Changing an antibody Fv against a Rhodobacterales coiled-coil protein

The starting design is an antibody Fv set against the helices of a coiled coil domain-containing protein from Rhodobacterales. All structures here are computer models, and all binding effects are predicted from them rather than measured.

Target: MMDKDTYEKKLQAQLDQWQAEIEKLQAQAREATADMQGKYQEQIRELREKRDEMEAQYRKIHAAGADAWQDFKTGADKAWDDMATAMKSAWSRFG

Starting design: VH: QVQLQESGPGLVAPSQSLSITCTVSGFSLTDYSVNWVRQPPGKGLEWLGMISLAGITLYNSALKSRLSISKDNSKSQVFLKMNSLHTDDTARYYCARTTILIMDYWGQGTTLTVSS VL: DIVLTQSPASLSASVGETVTITCRASGNIDDRLAWYQQKQGKSPQLLVYYADSLADGVPSRFSGSGSGTQYSLKINSLQPEDFGSYYCQHYDDFPYTFGGGTKLEIK

In silico complex, binder last:
Amino acid sequence: MMDKDTYEKKLQAQLDQWQAEIEKLQAQAREATADMQGKYQEQIRELREKRDEMEAQYRKIHAAGADAWQDFKTGADKAWDDMATAMKSAWSRFG
Amino acid sequence: QVQLQESGPGLVAPSQSLSITCTVSGFSLTDYSVNWVRQPPGKGLEWLGMISLAGITLYNSALKSRLSISKDNSKSQVFLKMNSLHTDDTARYYCARTTILIMDYWGQGTTLTVSS
Amino acid sequence: DIVLTQSPASLSASVGETVTITCRASGNIDDRLAWYQQKQGKSPQLLVYYADSLADGVPSRFSGSGSGTQYSLKINSLQPEDFGSYYCQHYDDFPYTFGGGTKLEIK
């Protein structure tokens, strides 16, 4: 069974990596043609929204005590899956 | 015990290249991103770039053509290279560990002076 | 690029006073703002993240506030060790930028 500190550290690392990936897509968008820039920005907005939800779940877990944090785990796992799916789709579309 | 320590040449002539090494301990470079920041004498902080835990690099757009960041996870080292130095590049150079984009631990910094 | 404008650029205050430093962003940064303290000749140190969360070990006389484009750092009951420079930084979107700094000096 994963404890709170280990789960929290995995969330921290993955959020940091996902943010770097979003920023890479933003850099690509700046170099894209005018036709493609709108598609990039639409995708980046979606990724940022899902990143924001994941950050909110992280903050709930970080603030929770060792006995209470599991109440938030299901929401964090769902936000994780949503973000992972969206990131994979973005790279498939624009990678 | 998280520690970062920068090591660089100190004094370099204009048009030459800079190479600074950040040696880290107390954490793994496979778990954290590292950012580079500089501070000219008497001036504020300027973000230079970063390398993510998986190796994605991002650079300050004004300096991108001259910067290269790399790392060796097994040696716990991050490298900053900057080409075509100007006297305006005189500054203290810092590396910092990043968690969720926040620089929670900084090295002591190393001073670079660019002078003929 | 998001530009952060800090004010004031410098501030003189006495021990025991309460001071407030502001940071205005050129666009919404959605509370993704950190404050750093840099004492003379030292590296910056994290004080506040997410606009209002204190970093571990930071005295409770420090507090952050704000939202959207307007942010503040408040230092209650100023102590001798609080003199130095303060920088805000956003981390909402690439590139990450710092404010110009506020130098806090003893009066």

Numbering is sequential along each chain. On the heavy chain, Ser33 and Ser52 hydrogen-bond to target Asp16 and Gln17 respectively, while Leu53, Ile56 and Leu58 lie along the target helix from Ala13 to Lys24. Heavy Ile100 rests against target Gln12 and Tyr58. On the light chain, Arg32 forms salt bridges with target Asp52 and Glu55, Asp93 pairs with target Arg48, and Tyr50 leans on target Arg59. Each mutant is made from, and compared with, the best design so far, called the parent.

1. What does heavy p.Ser52Gln do, replacing a CDR-H2 serine that hydrogen-bonds to target Gln17? Prediction: The mutant ranks far worse. It cannot be placed reliably on the target, so its contacts are unknown; glutamine may be too long for this spot.

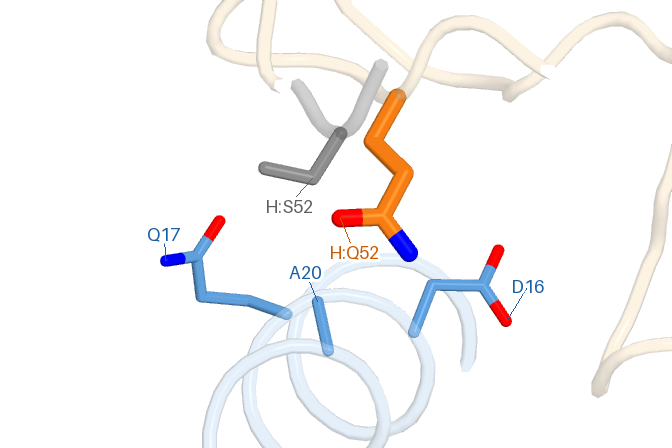
Heavy p.Ser52Gln, with the old side chain gray, the new one orange, and target Asp16, Gln17 and Ala20 blue. Dashes in these pictures mark polar contacts in a single prediction; some don't hold up in repeat predictions, and the text doesn't count them.

2. Heavy Leu53 rests against target Ala13 and Gln17. What follows from p.Leu53His? Prediction: The modelled interface deteriorates sharply, and no dependable arrangement emerges. A rigid polar ring may fit poorly where an aliphatic chain lay.

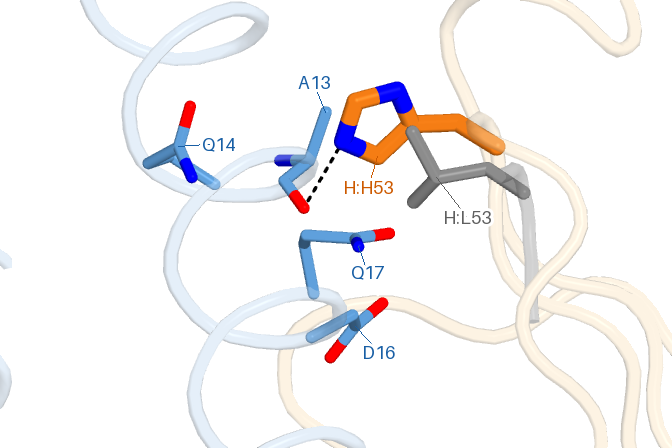
Heavy p.Leu53His beside target Ala13, Gln14, Asp16 and Gln17.

3. How does heavy p.Leu53Arg fare at that same contact with target Ala13 and Gln17? Prediction: It ranks about level with the parent, and leucine stays. Arginine keeps both contacts and hydrogen-bonds to target Gln14. Its flexible hydrocarbon stem probably stands in for leucine.

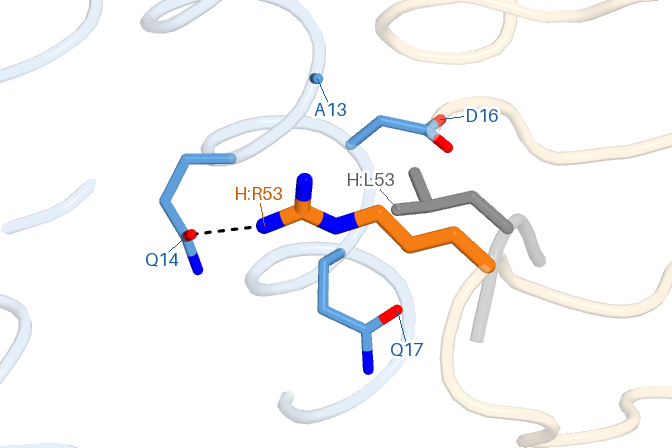
Heavy p.Leu53Arg with target Ala13, Gln14, Asp16 and Gln17.

4. Light Tyr50, in CDR-L2, leans on target Arg59. What is the effect of p.Tyr50His? Prediction: The modelled interaction gets stronger, and this mutant becomes the parent. Histidine still lies against Arg59 and now hydrogen-bonds to it, while heavy Ala54 settles against target Gln17. A ring nitrogen accepting a hydrogen bond from arginine plausibly contributes to the gain.

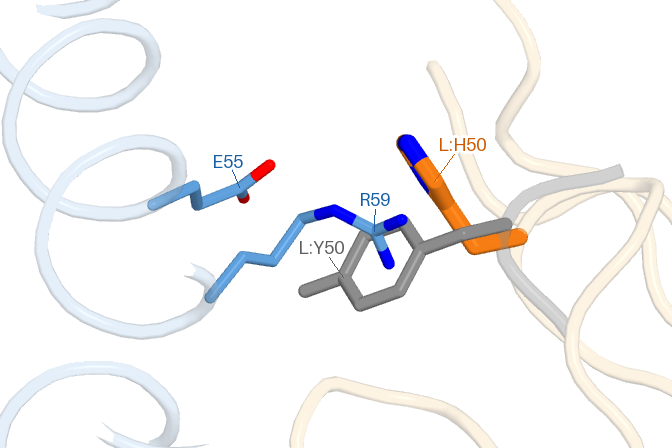
Light p.Tyr50His near target Glu55 and Arg59.

5. In this parent, heavy Leu53 touches target Ala13, Asp16 and Gln17. What happens with p.Leu53Ile? Prediction: The ranking hardly moves, so the parent stands. Isoleucine touches Ala13 and makes a backbone hydrogen bond to Gln17, while heavy Ala54 no longer rests on Gln17. An aliphatic chain of equal size seems an adequate substitute.

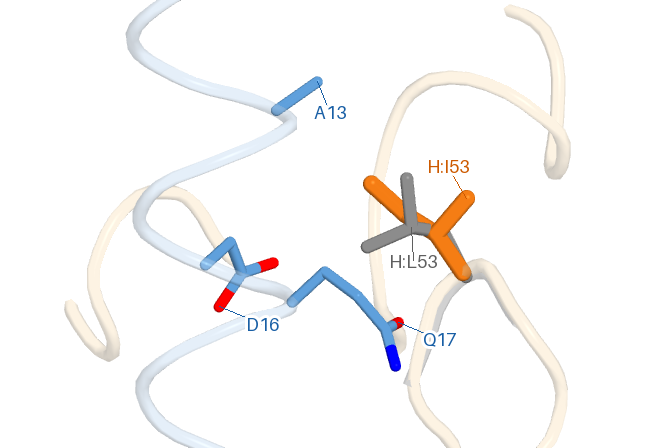
Heavy p.Leu53Ile with target Ala13, Asp16 and Gln17.

6. Heavy Leu58, in CDR-H2, lies across target Glu23 and Lys24. How does p.Leu58Tyr compare? Prediction: It is far inferior by the score. The model finds no trustworthy placement, perhaps because the bulky ring is hard to accommodate beside these long charged side chains.

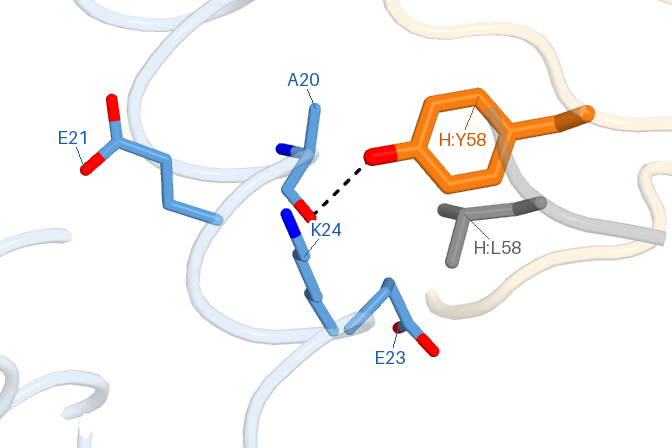
Heavy p.Leu58Tyr beside target Ala20, Glu21, Glu23 and Lys24.

7. Light Pro95, in CDR-L3, only grazes target Arg30. What does p.Pro95Asp bring? Prediction: The mutant ranks much worse, and its position on the target is uncertain. Although aspartate can pair with arginine, proline may be needed to shape the loop that carries light Asp93 and Phe94.

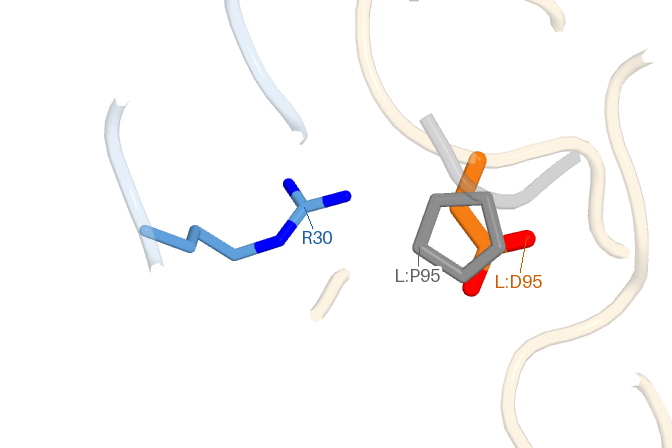
Light p.Pro95Asp near target Arg30.

8. What if heavy p.Leu53Thr replaces the leucine covering target Ala13, Asp16 and Gln17? Prediction: Predicted binding is weaker. Threonine hydrogen-bonds to Gln17 but gives up leucine's packing. Heavy Ala54 also loses its packing against Gln17, and heavy Thr57 its backbone hydrogen bond to target Lys24. The short polar side chain probably covers too little of the helix.

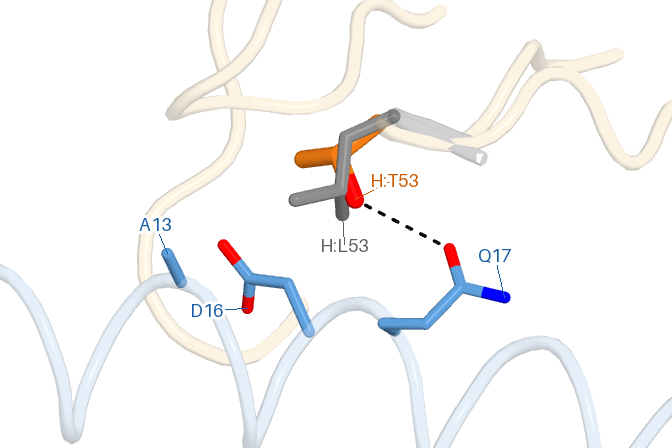
Heavy p.Leu53Thr with target Ala13, Asp16 and Gln17.

9. Light Arg32, in CDR-L1, pairs with target Asp52 and Glu55 but sits near the like charge of target Arg51. What comes of p.Arg32Trp? Prediction: The modelled interface deteriorates greatly, leaving no reliable structure to inspect. Neutral tryptophan cannot form salt bridges, and their loss, or its bulk, likely outweighs any relief from repulsion.

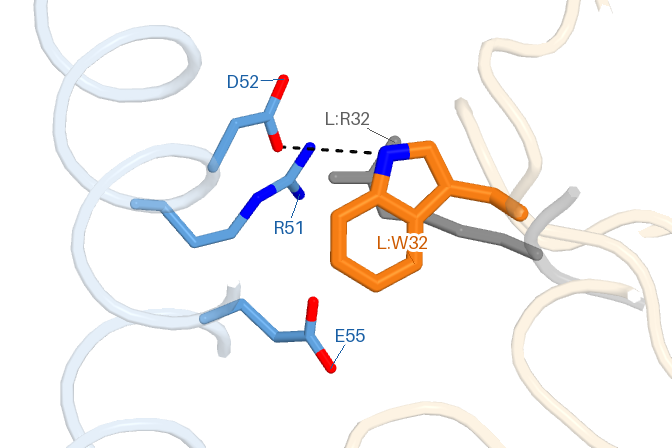
Light p.Arg32Trp beside target Arg51, Asp52 and Glu55.

10. Light His50 lies against target Arg59 and hydrogen-bonds to it. How does p.His50Trp do? Prediction: Predicted binding is about the same, and histidine is kept. Tryptophan lacks the hydrogen bond but spreads over target Tyr58 as well as Arg59, which may compensate.

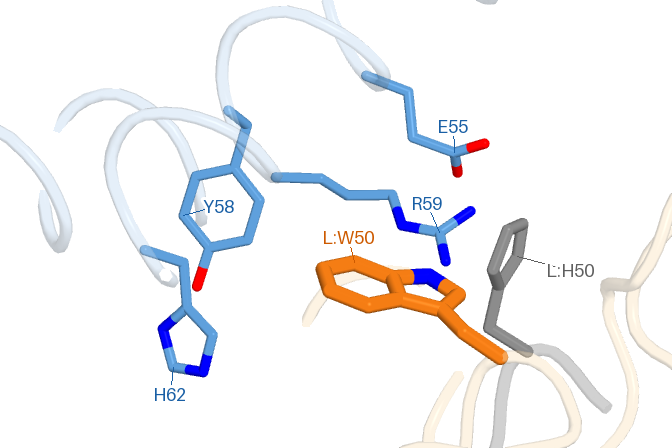
Light p.His50Trp with target Glu55, Tyr58, Arg59 and His62.

11. Light Asp30, in CDR-L1, sits near another negative charge, target Asp52. What does p.Asp30Ser do? Prediction: The two designs are comparable by the score, and the parent remains. Serine makes no consistent target contact, and heavy Ala54 stops resting on target Gln17. The repulsion removed may have been minor.

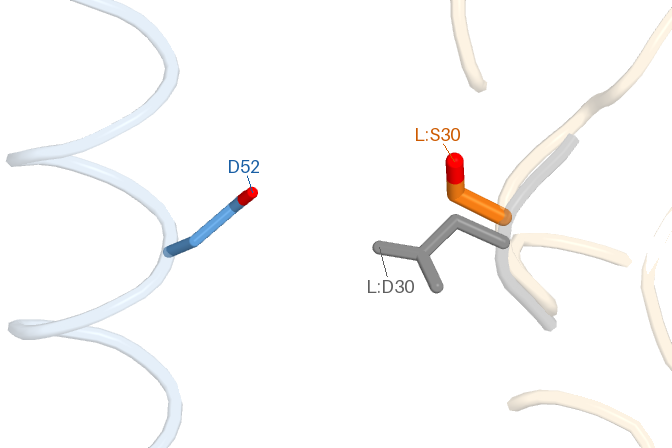
Light p.Asp30Ser near target Asp52.

12. With light His50 now present, how does heavy p.Leu53His fare where leucine touches target Ala13, Asp16 and Gln17? Prediction: Again it ranks far worse. Histidine contacts Ala13 and Gln17 and hydrogen-bonds to the Ala13 backbone. Heavy Ser33, Ser52 and Ile56 gain packing around Asp16 and Gln17, but heavy Ala54 loses its own, and heavy Thr57 and Leu58 lose contacts with target Lys24. Accommodating the ring may draw the loop's far end off the helix.

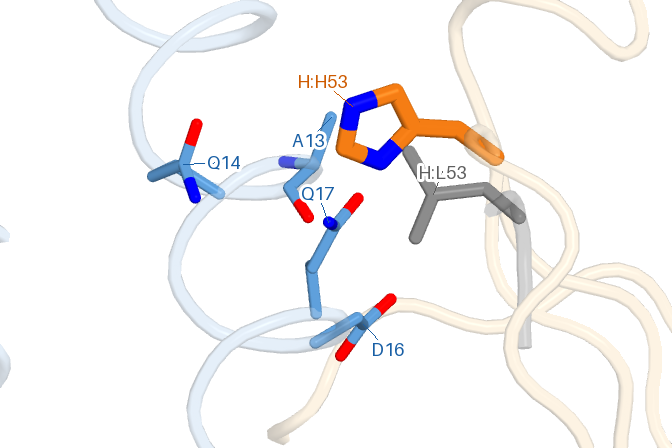
Heavy p.Leu53His among target Ala13, Gln14, Asp16 and Gln17.

13. What happens when light p.His50Pro replaces the ring that touches and hydrogen-bonds to target Arg59? Prediction: The modelled interaction gets much weaker. Proline still touches Arg59, with neither histidine's hydrogen bond nor tryptophan's reach, and heavy Ala54 loses its packing against target Gln17. Proline may also strain the loop backbone.

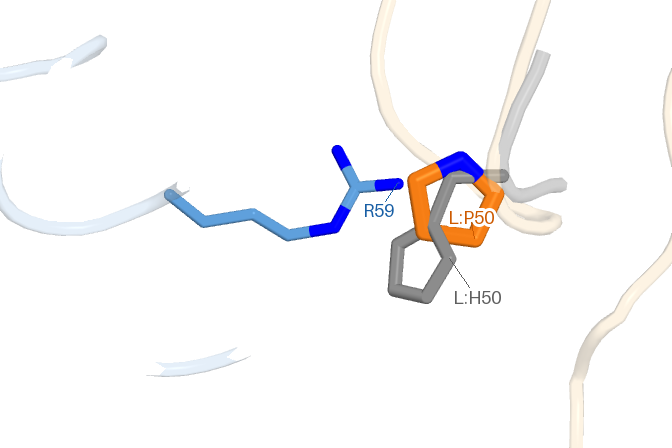
Light p.His50Pro beside target Arg59.

14. What is the effect of heavy p.Leu58Gly, at the leucine lying across target Glu23 and Lys24? Prediction: Predicted binding is far weaker, and the model settles on no credible complex. Glycine offers the helix no side chain and may loosen the loop.

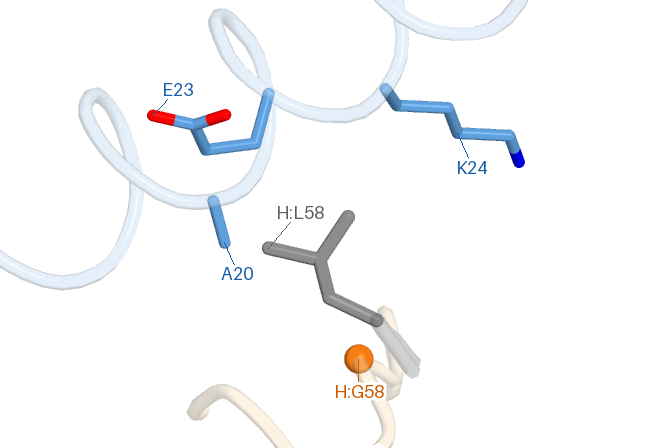
Heavy p.Leu58Gly with target Ala20, Glu23 and Lys24.

15. Heavy Ser52 hydrogen-bonds to target Gln17. What follows from p.Ser52Asn? Prediction: The modelled interface improves, giving a new parent. The Fv shifts, and asparagine rests on target Ala20, hydrogen-bonding to its backbone and to target Glu23. Heavy Leu53 trades target Ala13 for Ala20, and heavy Ala54 lets go of Gln17. Heavy Thr99 gains a hydrogen bond to target Asp16, and heavy Ile100 meets target Leu15. An amide one carbon shorter than glutamine's may suit the spacing, though the gain could come from the whole rearrangement.

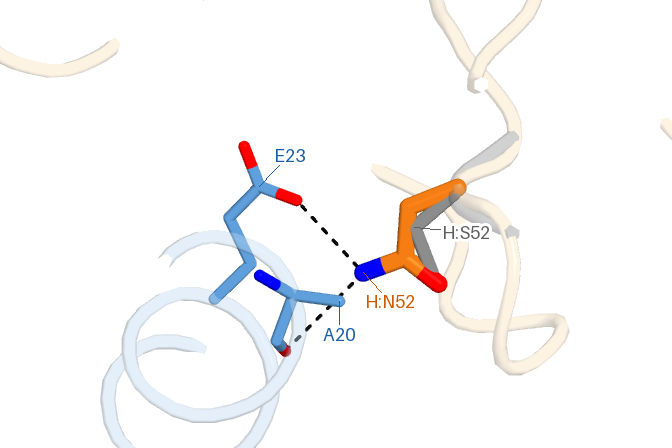
Heavy p.Ser52Asn with target Ala20 and Glu23, the old binder overlaid on the new pose.

16. Heavy Ile56, in CDR-H2, now leans on target Lys24. How does p.Ile56Val compare? Prediction: The modelled interaction is essentially unchanged, and isoleucine stays. Valine keeps the Lys24 contact, suggesting that the extra carbon contributes little.

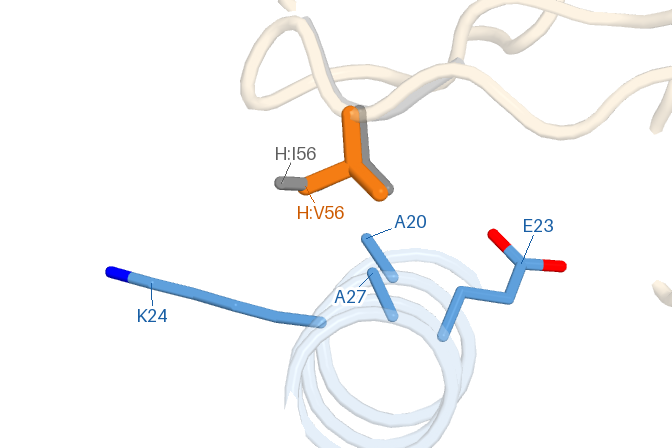
Heavy p.Ile56Val beside target Ala20, Glu23, Lys24 and Ala27.

17. Heavy Leu58 now rests against target Glu23. What comes of p.Leu58Glu? Prediction: The mutant is superior by the score and becomes the parent. Glutamate forms a salt bridge with target Arg30, and light Phe94 comes against Glu23, while heavy Ile100 leaves target Leu15. Charge pairing, which leucine, tyrosine and glycine cannot offer, is the likely benefit.

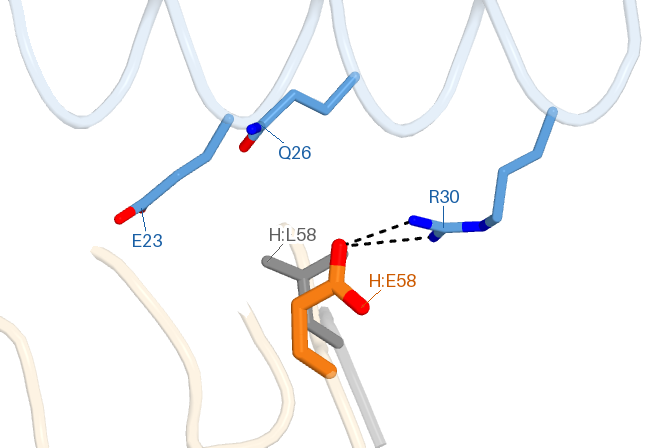
Heavy p.Leu58Glu with target Glu23, Gln26 and Arg30.

The best design carries light p.Tyr50His, heavy p.Ser52Asn and heavy p.Leu58Glu. It ranks far better than the start, and its interface is modelled with confidence.

Final design: VH: QVQLQESGPGLVAPSQSLSITCTVSGFSLTDYSVNWVRQPPGKGLEWLGMINLAGITEYNSALKSRLSISKDNSKSQVFLKMNSLHTDDTARYYCARTTILIMDYWGQGTTLTVSS VL: DIVLTQSPASLSASVGETVTITCRASGNIDDRLAWYQQKQGKSPQLLVYHADSLADGVPSRFSGSGSGTQYSLKINSLQPEDFGSYYCQHYDDFPYTFGGGTKLEIK

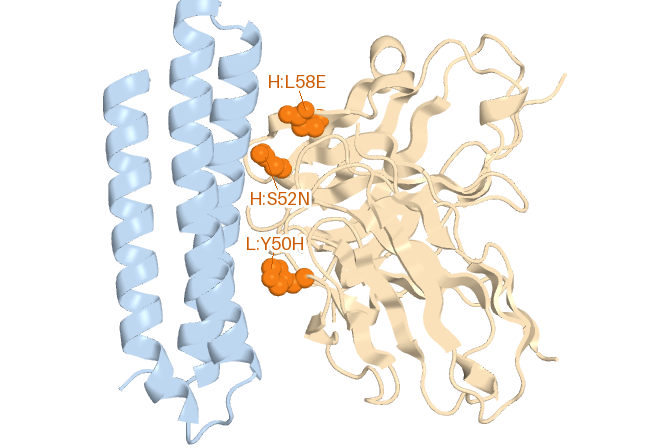
The whole final complex, with the target pale blue, the binder pale orange and the changed side chains as orange spheres.

Along the target's Gln12 to Arg30 stretch, the predictions favor a short amide at heavy 52 for Ala20 and Glu23, and glutamate at heavy 58 for Arg30, though glutamate is tested only with that amide present. Heavy 53 suits a substantial aliphatic portion, as in leucine, isoleucine or arginine, and heavy 56 accepts isoleucine or valine. Heavy Thr99, Ile100 and Leu101 also contact this helix, but are never varied.

Along the target's Arg48 to His62 stretch, the predictions favor histidine or tryptophan at light 50 against Arg59, and keeping light Arg32 opposite Asp52. Light Asp92 and Asp93 supply negative charge to target Arg48. The changes to avoid, by these models, are glutamine at heavy 52, histidine or threonine at heavy 53, tyrosine or glycine at heavy 58, tryptophan at light 32, proline at light 50, and aspartate in place of light Pro95.